# Variants of a minibinder against a bacterial DUF1805 domain-containing protein

The binder covers a largely hydrophobic surface of its target, a bacterial DUF1805 domain-containing protein. Strands supply a floor of aliphatic and aromatic side chains, bordered by the N-terminus, a loop carrying an aspartate, and a helix. The binder is a 94-residue helical protein that meets this surface with its first and third helices. The structures and all effects on binding described here are computed predictions, not measurements.

Target sequence: MEINTKTYQTPNGLVEGVQTKWAGFNILLVTGSKGFLACPAIDIEACEGYGVAAAIVESTPDNPIGTLERFSNRKVTKANAKAKALGIEEGMDVTEAFALIA

Starting binder: MSRRLRREAERMHRNFMRQYEEIMRETADDPGVQRRLDEFNREFNRTYRELMNNGPDDEEGERYARELRRILTFFILYVVAVAMAYLRRRARNQ

Computed backbone of the complex, before any changes:
């Protein structure tokens, strides 16, 4: 199992990125005090049922996230109702969303 | 149950078992983690058996499939949390 971390500065505090690779999977998250952003492998509608604000970051076969360095220069593609309540919207820059979950 | 739903469920089961078996090996010396992983395994496999053996209609089948996706999501999040805890322990010991 391989683990990488990265801290991102926002106007509202720090958020923490984590990349975990195991069993052929590459899972990327960025977590703050109010919620998290994730690669598309995470079912954020399931998270909503537990009161967790979550949103999905753009990732396609032609343009995968792949690494924490590539996580921030992207757009939000989906947001559950809890994340929308924080002001997160589809099409929003990921770096703007970082400040909203911080 | 539709062919699409059966294929999706079988794919989720293969993925879960592969991930579960690897993380069980990597955490063999951590009884608390082992117990929690066993809980995910029991819950996933019970739900999977209910879907595959009961031959549900499309609406009930979709409900089981949503439950499998939910279990898988929280399993993944738990594995990430364990990984972070291990990394922080190593950092303190250096």
């Amino acid at each position: 199992m391989e683990i990488n971390t990265k801290t991102y500065q926002t106007p509202n505090g720090l958020v923490e990125g984590v990349q975990t690779k195991w069993a052929g999977f590459n899972i990327l998250l960025v977590t703050g005090s109010k919620g998290f952003l994730a690669c598309p492998a995470i079912d954020i509608e399931a998270c909503e049922g537990y009161g967790v604000a979550a949103a999905i970051v753009e990732s396609t076969p032609d343009n995968p996230i792949g690494t924490l360095e590539r996580f921030s220069n992207r757009k939000v593609t989906k947001a559950n109702a809890k994340a929308k309540a924080l002001g997160i919207e589809e099409g929003m820059d990921v770096t703007e969303a970082f400040a909203l979950i911080a | 149950m539709s062919r699409r739903l059966r294929r999706e469920a079988e794919r989720m089961h293969r993925n879960f078992m592969r991930q579960y078996e690897e993380i069980m090996r990597e955490t063999a010396d951590d009884p608390g983690v082992q117990r929690r992983l066993d809980e995910f395994n029991r819950e996933f496999n019970r739900t999977y058996r209910e879907l595959m053996n009961n031959g549900p209609d499309d609406e009930e089948g979709e409900r089981y499939a949503r439950e499998l996706r939910r279990i898988l999501t929280f399993f993944i999040l738990y594995v990430v949390a364990v990984a972070m805890a291990y990394l922080r322990r190593r950092a303190r010991n250096q």

Each mutant is made from the best design so far, initially the starting binder, and is compared with it.

1. The edits are N to D at position 15, in helix 1, and M to V at position 84, in helix 3. Binder N15 rests on target F25, and binder M84 on target T5 and V18. The mutant ranks better, and both edits are carried forward. The aspartate stays on target F25, while the valine keeps only target V18. A compact side chain may suffice over this strand, but the gain could come from either edit.

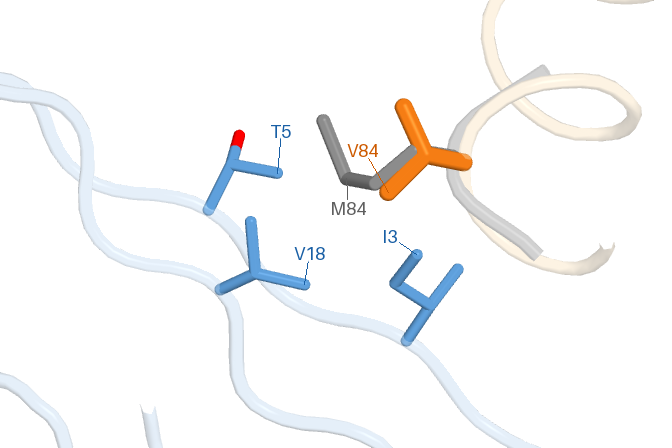
M to V at position 84, with the old side chain gray, the new one orange, and target I3, T5 and V18 blue. Each close-up shows one of several predicted models, with close polar atoms joined by dashes; the text counts only contacts that most of the models share.

2. Helix 3 takes A to Y at position 83 and R to Y at position 90. Binder A83 sits against target M1 and I3, whereas binder R90 only grazes target I3. The pair is predicted to diminish binding sharply and is dropped. The binder cannot be placed reliably, so there are no new contacts to read. A ring may be too large for the alanine's space, though the edits are not separated.

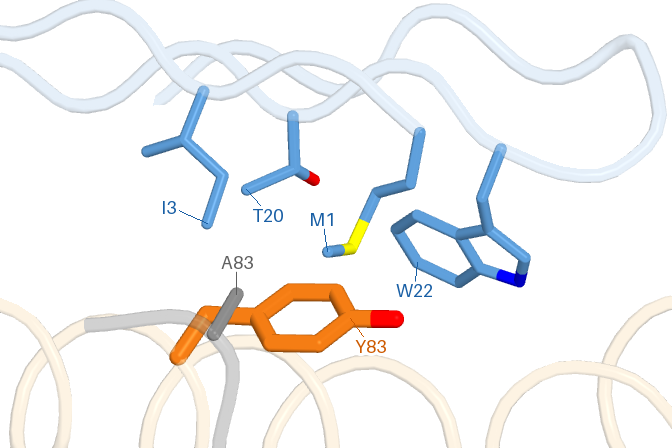
A to Y at position 83, beside target M1, I3, T20 and W22.

3. The single edit is L to M at position 51, a helix 2 site with no lasting contact with the target. The ranking is essentially unchanged, and leucine stays. Methionine makes no steady contact either, as one might expect of a conservative swap outside the interface.

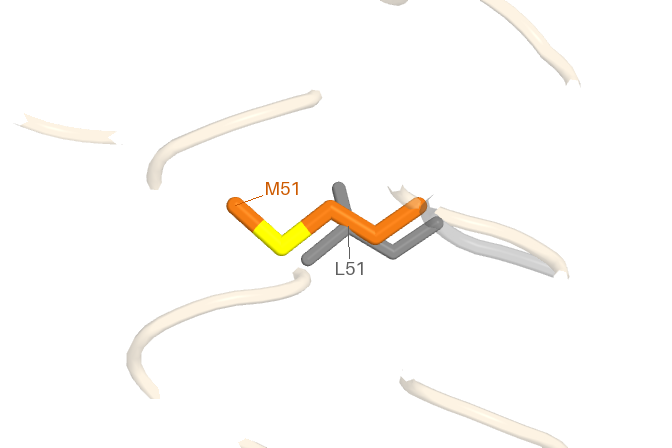
L to M at position 51, with no target residue near enough to draw.

4. This mutant combines D to P at position 15 with T to I at position 73. Binder D15 lies on target F25, and binder T73, in helix 3, hydrogen-bonds to the backbone of target D43. It comes out far behind in the prediction and is set aside. No dependable complex emerges. Either edit could be responsible, since proline disrupts helices and isoleucine lacks threonine's hydrogen-bonding hydroxyl.

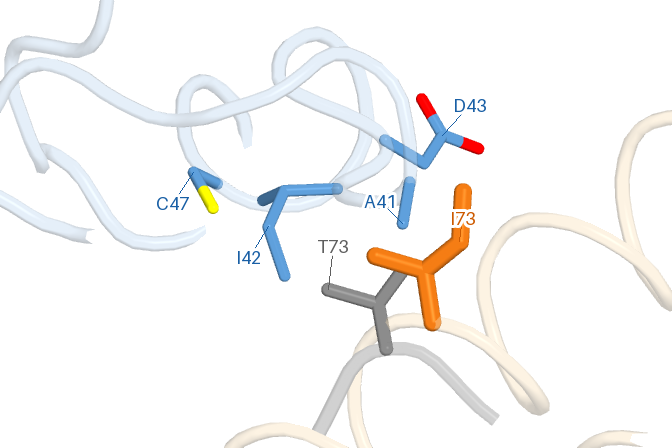
T to I at position 73, laid onto the earlier design's pose, near target A41, I42, D43 and C47.

5. Here the edits are R to L at position 18 and I to F at position 76. Binder R18 lies along target F25 and hydrogen-bonds to the backbone of target A23, while binder I76 nestles against target I27 and I42. The combination is computed to be highly unfavorable and is not kept. With the binder's placement uncertain, one can only infer a cause: leucine gives up a polar contact, and phenylalanine may crowd a site suited to an aliphatic residue.

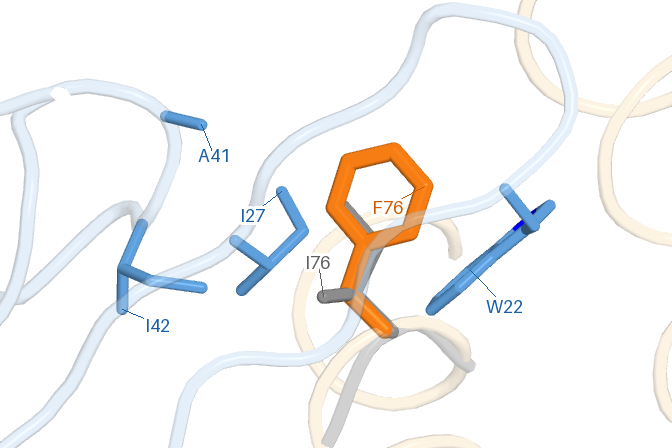
I to F at position 76, among target W22, I27, A41 and I42.

6. Q to I at position 19 comes with V to K at position 84. Binder Q19 touches target W22 and F25 and hydrogen-bonds to the tryptophan; binder V84 touches target V18. The mutant ranks worse, so neither edit stays. Both new residues keep those neighbors, but the hydrogen bond goes, as does the packing of binder E22 against target A23. A beta-branched residue may fit the rings poorly, and lysine brings charge to a nonpolar spot.

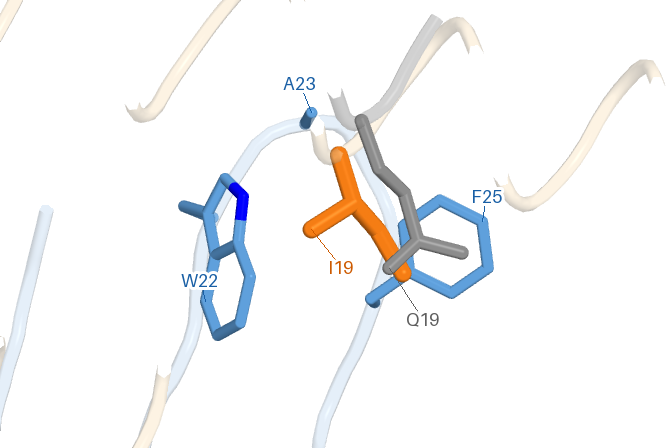
Q to I at position 19, facing target W22, A23 and F25.

7. A to L at position 83 is made alone, replacing the methyl group that meets target M1 and I3. It is expected to hurt badly, and alanine is retained. The prediction settles on no trustworthy arrangement of the two chains. Because leucine is also nonpolar, size is the likely problem: helix 3 seems to pass too close to the target here to accommodate it.

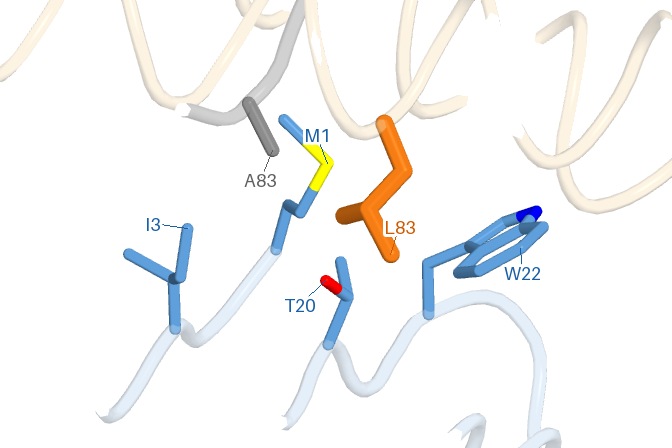
A to L at position 83, laid onto the earlier design's pose, with target M1, I3, T20 and W22.

8. In helix 3, R to I at position 70 accompanies V to N at position 80. Binder R70 leans on target A46 and hydrogen-bonds to target Y50, while binder V80 lightly brushes target V18, T20, I27 and L29. This mutant ranks far worse and is discarded. Its docking is unresolved. Plausibly isoleucine cannot replace the arginine's reach and polarity, or the asparagine amide is costly to bury over the hydrophobic floor.

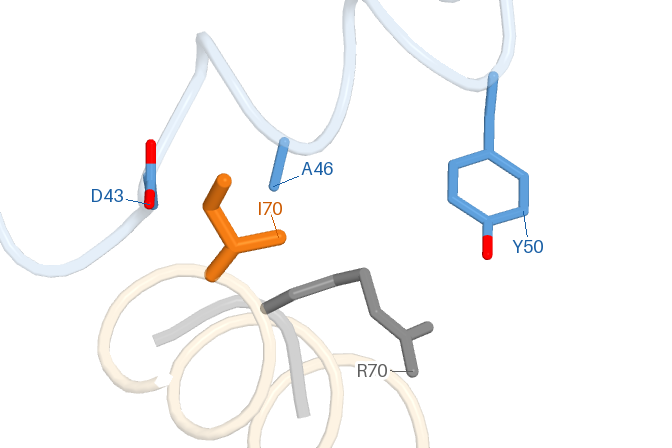
R to I at position 70, laid onto the earlier design's pose, near target D43, A46 and Y50.

9. The edits are L to Q at position 5, in helix 1, and N to S at position 54, in a loop. Neither original residue has a persistent target contact. The mutant comes out ahead in the prediction and becomes the best design so far. The new residues also stay clear of the target, so contacts do not explain the gain.

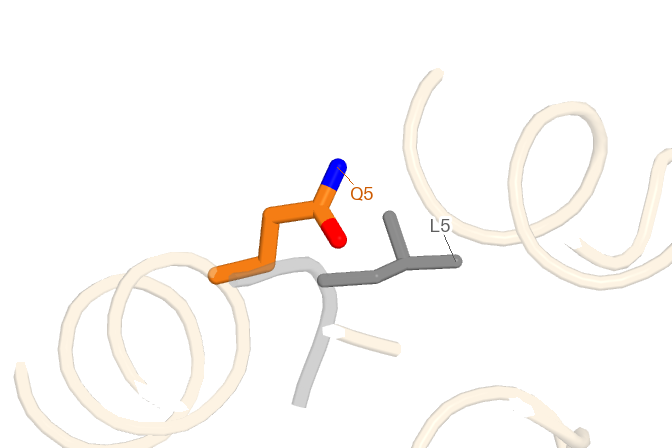
L to Q at position 5, with no target residue within drawing range.

10. I to Y at position 23 is paired with I to V at position 76. In the best design so far, binder I23 meets target W22, and binder I76 meets target W22, I27 and I42. The pair is predicted to diminish binding and is not adopted. The tyrosine lies on target M1 instead, the valine no longer reaches target I42, and binder E22 leaves target W22. Thinner packing at either site could account for the loss.

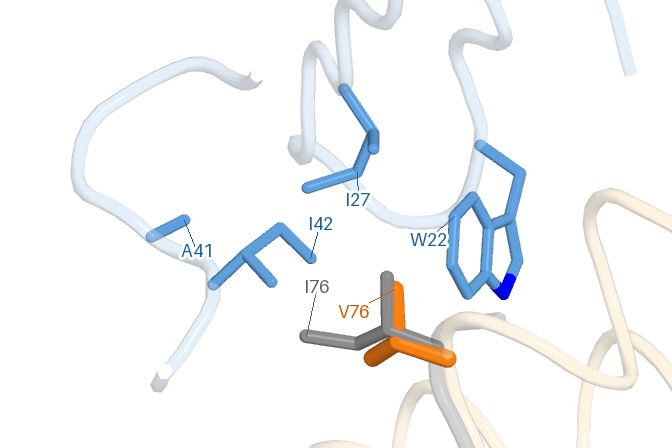
I to V at position 76, with target W22, I27, A41 and I42.

11. Late in helix 3 come V to M at position 84 and L to A at position 87. Binder V84 contacts target I3 and V18, and binder L87 contacts target I3. The prediction comes out about level, and the existing residues stay. Methionine spreads over target E16, V18 and T31, while alanine only skims target I3 and T5. Elsewhere helix 3 gains some packing, but binder T73 loses its hydrogen bond, so gains and losses may cancel.

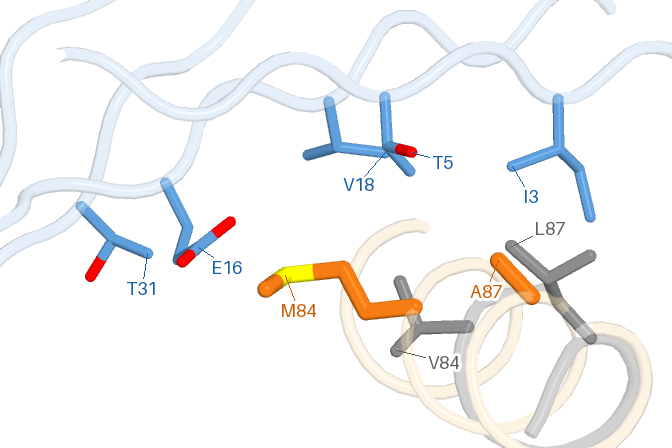
V to M at position 84 and L to A at position 87, over target I3, T5, E16, V18 and T31.

12. This mutant carries F to Y at position 74 and I to V at position 76. Binder F74 lies against A46 and Y50 of the target helix, and binder I76 against target W22, I27 and I42. The result is computed to be strongly unfavorable, and both edits are dropped. The tyrosine loses target A46, the valine loses target I42, and binder T73 no longer hydrogen-bonds to target D43. Together the edits seem to loosen this stretch of helix 3.

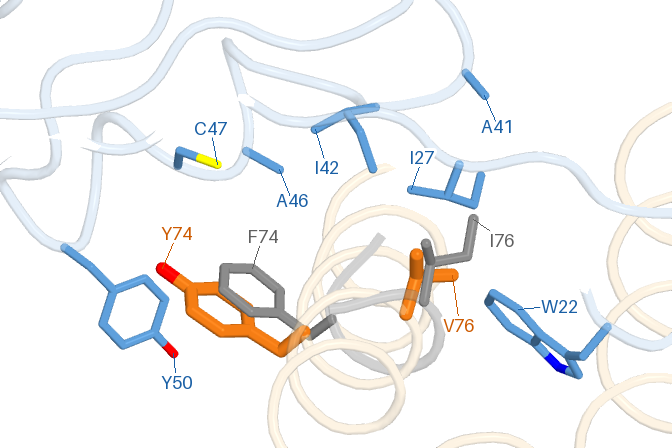
I to V at position 76 and F to Y at position 74, with target residues including W22, I27, I42, A46 and Y50.

13. E to M at position 22 replaces a helix 1 glutamate that touches target W22 and A23 and hydrogen-bonds to the latter's backbone. The edit is expected to hurt, so glutamate stays. Methionine preserves the packing but not the bond, which suggests that a polar tip is useful beside this target loop.

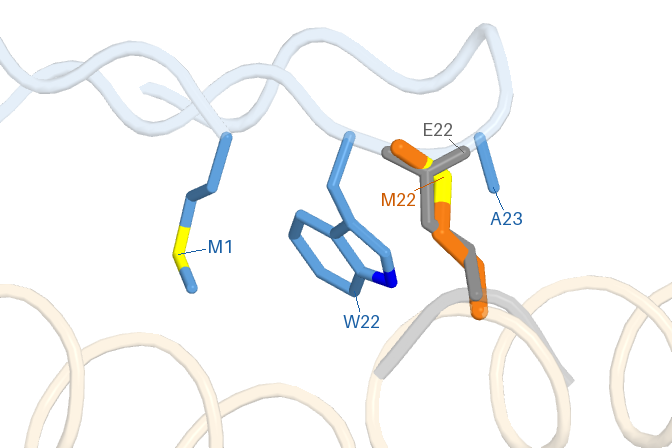
E to M at position 22, next to target M1, W22 and A23.

14. Helix 1 receives D to L at position 15 and E to N at position 22. Binder D15 contacts target F25, while binder E22 contacts target W22 and hydrogen-bonds to target A23. The mutant falls far behind in the prediction and is not kept. No reliable binding mode is found. Asparagine may be too short, or losing both negative charges may matter, but the causes cannot be separated.

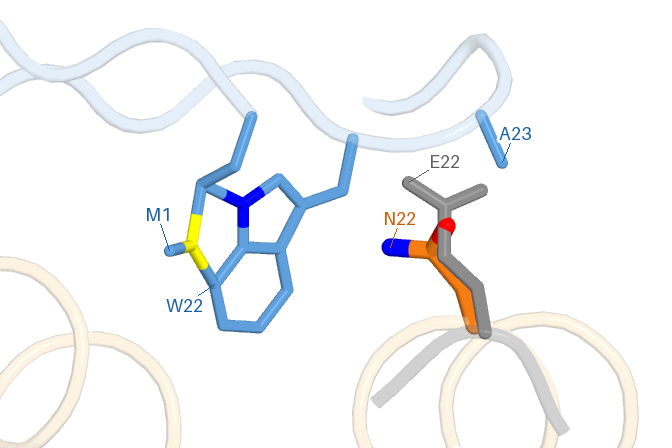
E to N at position 22, next to target M1, W22 and A23.

15. Q to M at position 19 alters the binder residue lying against target W22 and F25. It is predicted to boost binding greatly, and this mutant is now the best design so far. Methionine packs against both rings, and its backbone hydrogen-bonds to target W22. Binder I23 shifts from target W22 to target M1, and binder E22 gives up its bond to target A23. A flexible, unbranched, nonpolar chain probably fits these aromatics better than an amide does.

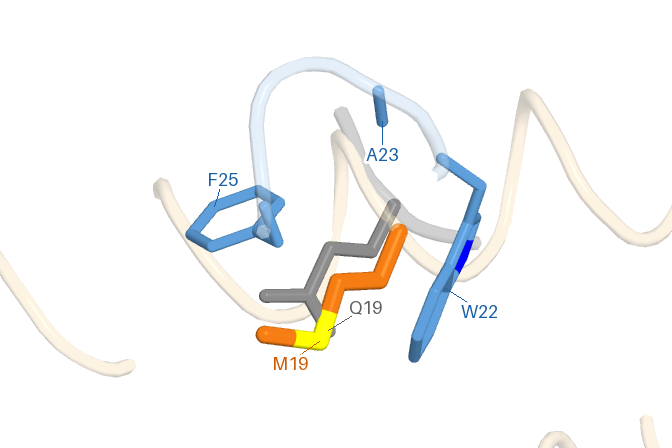
Q to M at position 19, facing target W22, A23 and F25.

16. M to I at position 19 is combined with T to K at position 73. Binder M19 engages target W22 and F25, and binder T73 bonds to the backbone of target D43. The mutant ranks far worse and is set aside. The modelled complex is too uncertain to inspect. Isoleucine may lack methionine's reach and flexibility, and lysine may be too long for the threonine's close approach.

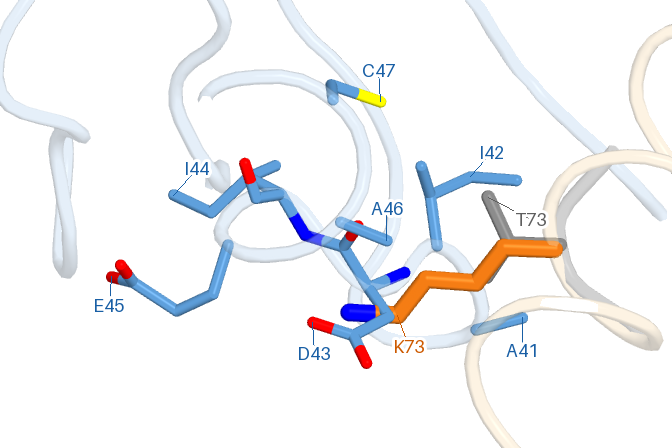
T to K at position 73, laid onto the earlier design's pose, alongside target A41 through C47.

17. The edits are R to M at position 18 and R to Y at position 69. Binder R18 rests on target F25, and binder R69, in helix 3, forms a salt bridge with target D43. Together they are expected to hurt a great deal, and both arginines stay. The methionine is left just brushing target A23 and F25, and the tyrosine hardly reaches target D43. Lost charge pairing and weaker packing are both plausible causes.

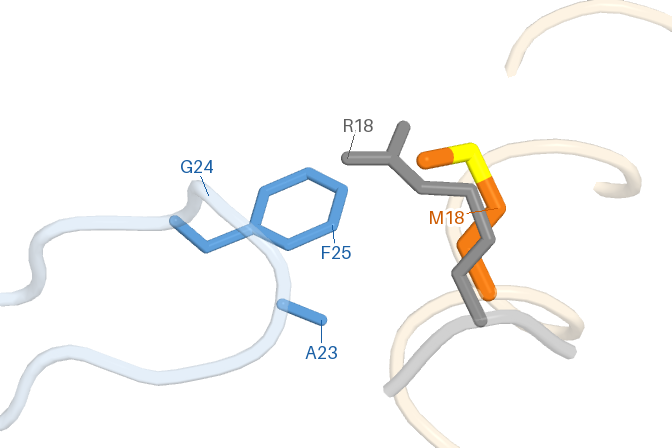
R to M at position 18, near target A23, G24 and F25.

18. V to L at position 80 enlarges a binder residue that now sits on target I27. The edit is computed to be very unfavorable, and valine is kept. Leucine reaches target T20, I27 and L29, and new contacts appear elsewhere, but binder I23 and A83 leave target M1, and binder L77 leaves target L29. The extra bulk probably shifts the helices on the target, so added contacts need not mean a better fit.

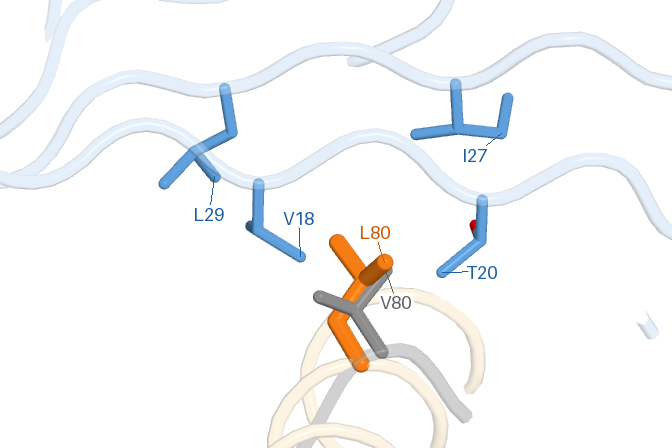
V to L at position 80, over target V18, T20, I27 and L29.

19. D to N at position 15 comes with A to V at position 83. Binder D15 touches target F25, and binder A83 touches target M1. The mutant comes out far behind in the prediction and is dropped. Asparagine keeps target F25, but valine meets target I3 instead, and binder E26 loses its hold on target M1, although binder E22 gains hydrogen bonds to the target backbone. Crowding at position 83 would fit the earlier mutants, but position 15 may contribute.

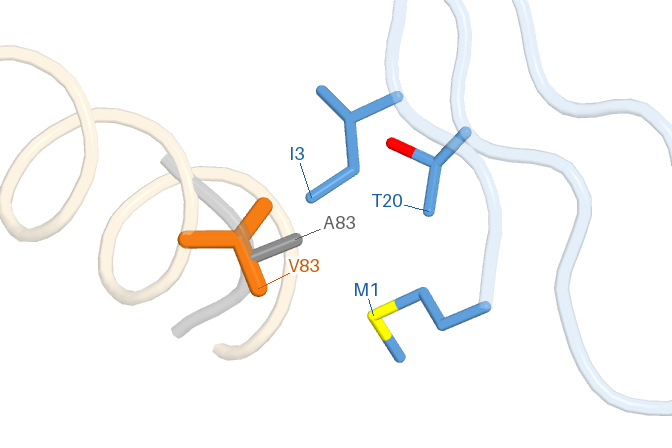
A to V at position 83, beside target M1, I3 and T20.

The best design overall is mutant 15, which ranks far better than the start and has a confidently predicted interface. It carries L to Q at position 5, N to D at position 15, Q to M at position 19, N to S at position 54 and M to V at position 84.

Final binder: MSRRQRREAERMHRDFMRMYEEIMRETADDPGVQRRLDEFNREFNRTYRELMNSGPDDEEGERYARELRRILTFFILYVVAVAVAYLRRRARNQ

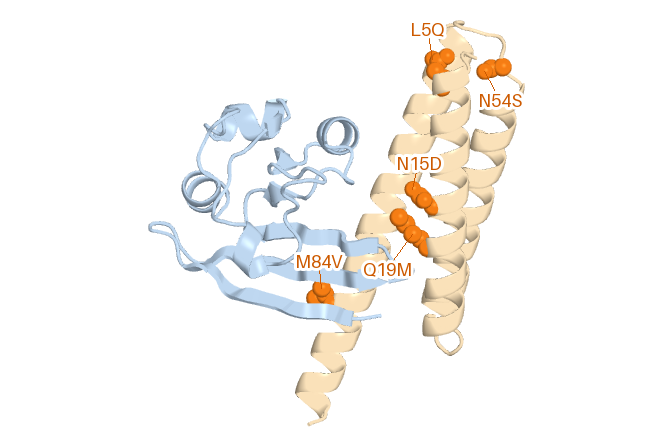
The whole final complex, with the target pale blue, the binder pale orange, and side chains that differ from the start as orange spheres.

On binder helix 1, the predictions most clearly favor methionine at position 19, against target W22 and F25. Around it they favor charged residues: binder E22 ranks ahead of methionine beside target A23, while support for binder D15 and R18, both on target F25, comes only from paired edits. Binder I23 and E26 cover target M1.

On helix 3, the predictions favor closely sized nonpolar side chains: alanine at position 83 against target M1, valine at 80 over target I27 and, less certainly, isoleucine at 76 against target I27 and I42. Paired edits also suggest keeping binder R69 for the charge of target D43, binder T73 for its backbone, and binder R70 and F74 against target A46 and Y50. Binder positions 84 and 87 appear more tolerant of nonpolar swaps. Above all, the predictions disfavor extra bulk at positions 80 and 83; more tentatively, they argue against polar groups over the hydrophobic floor and proline within helix 1.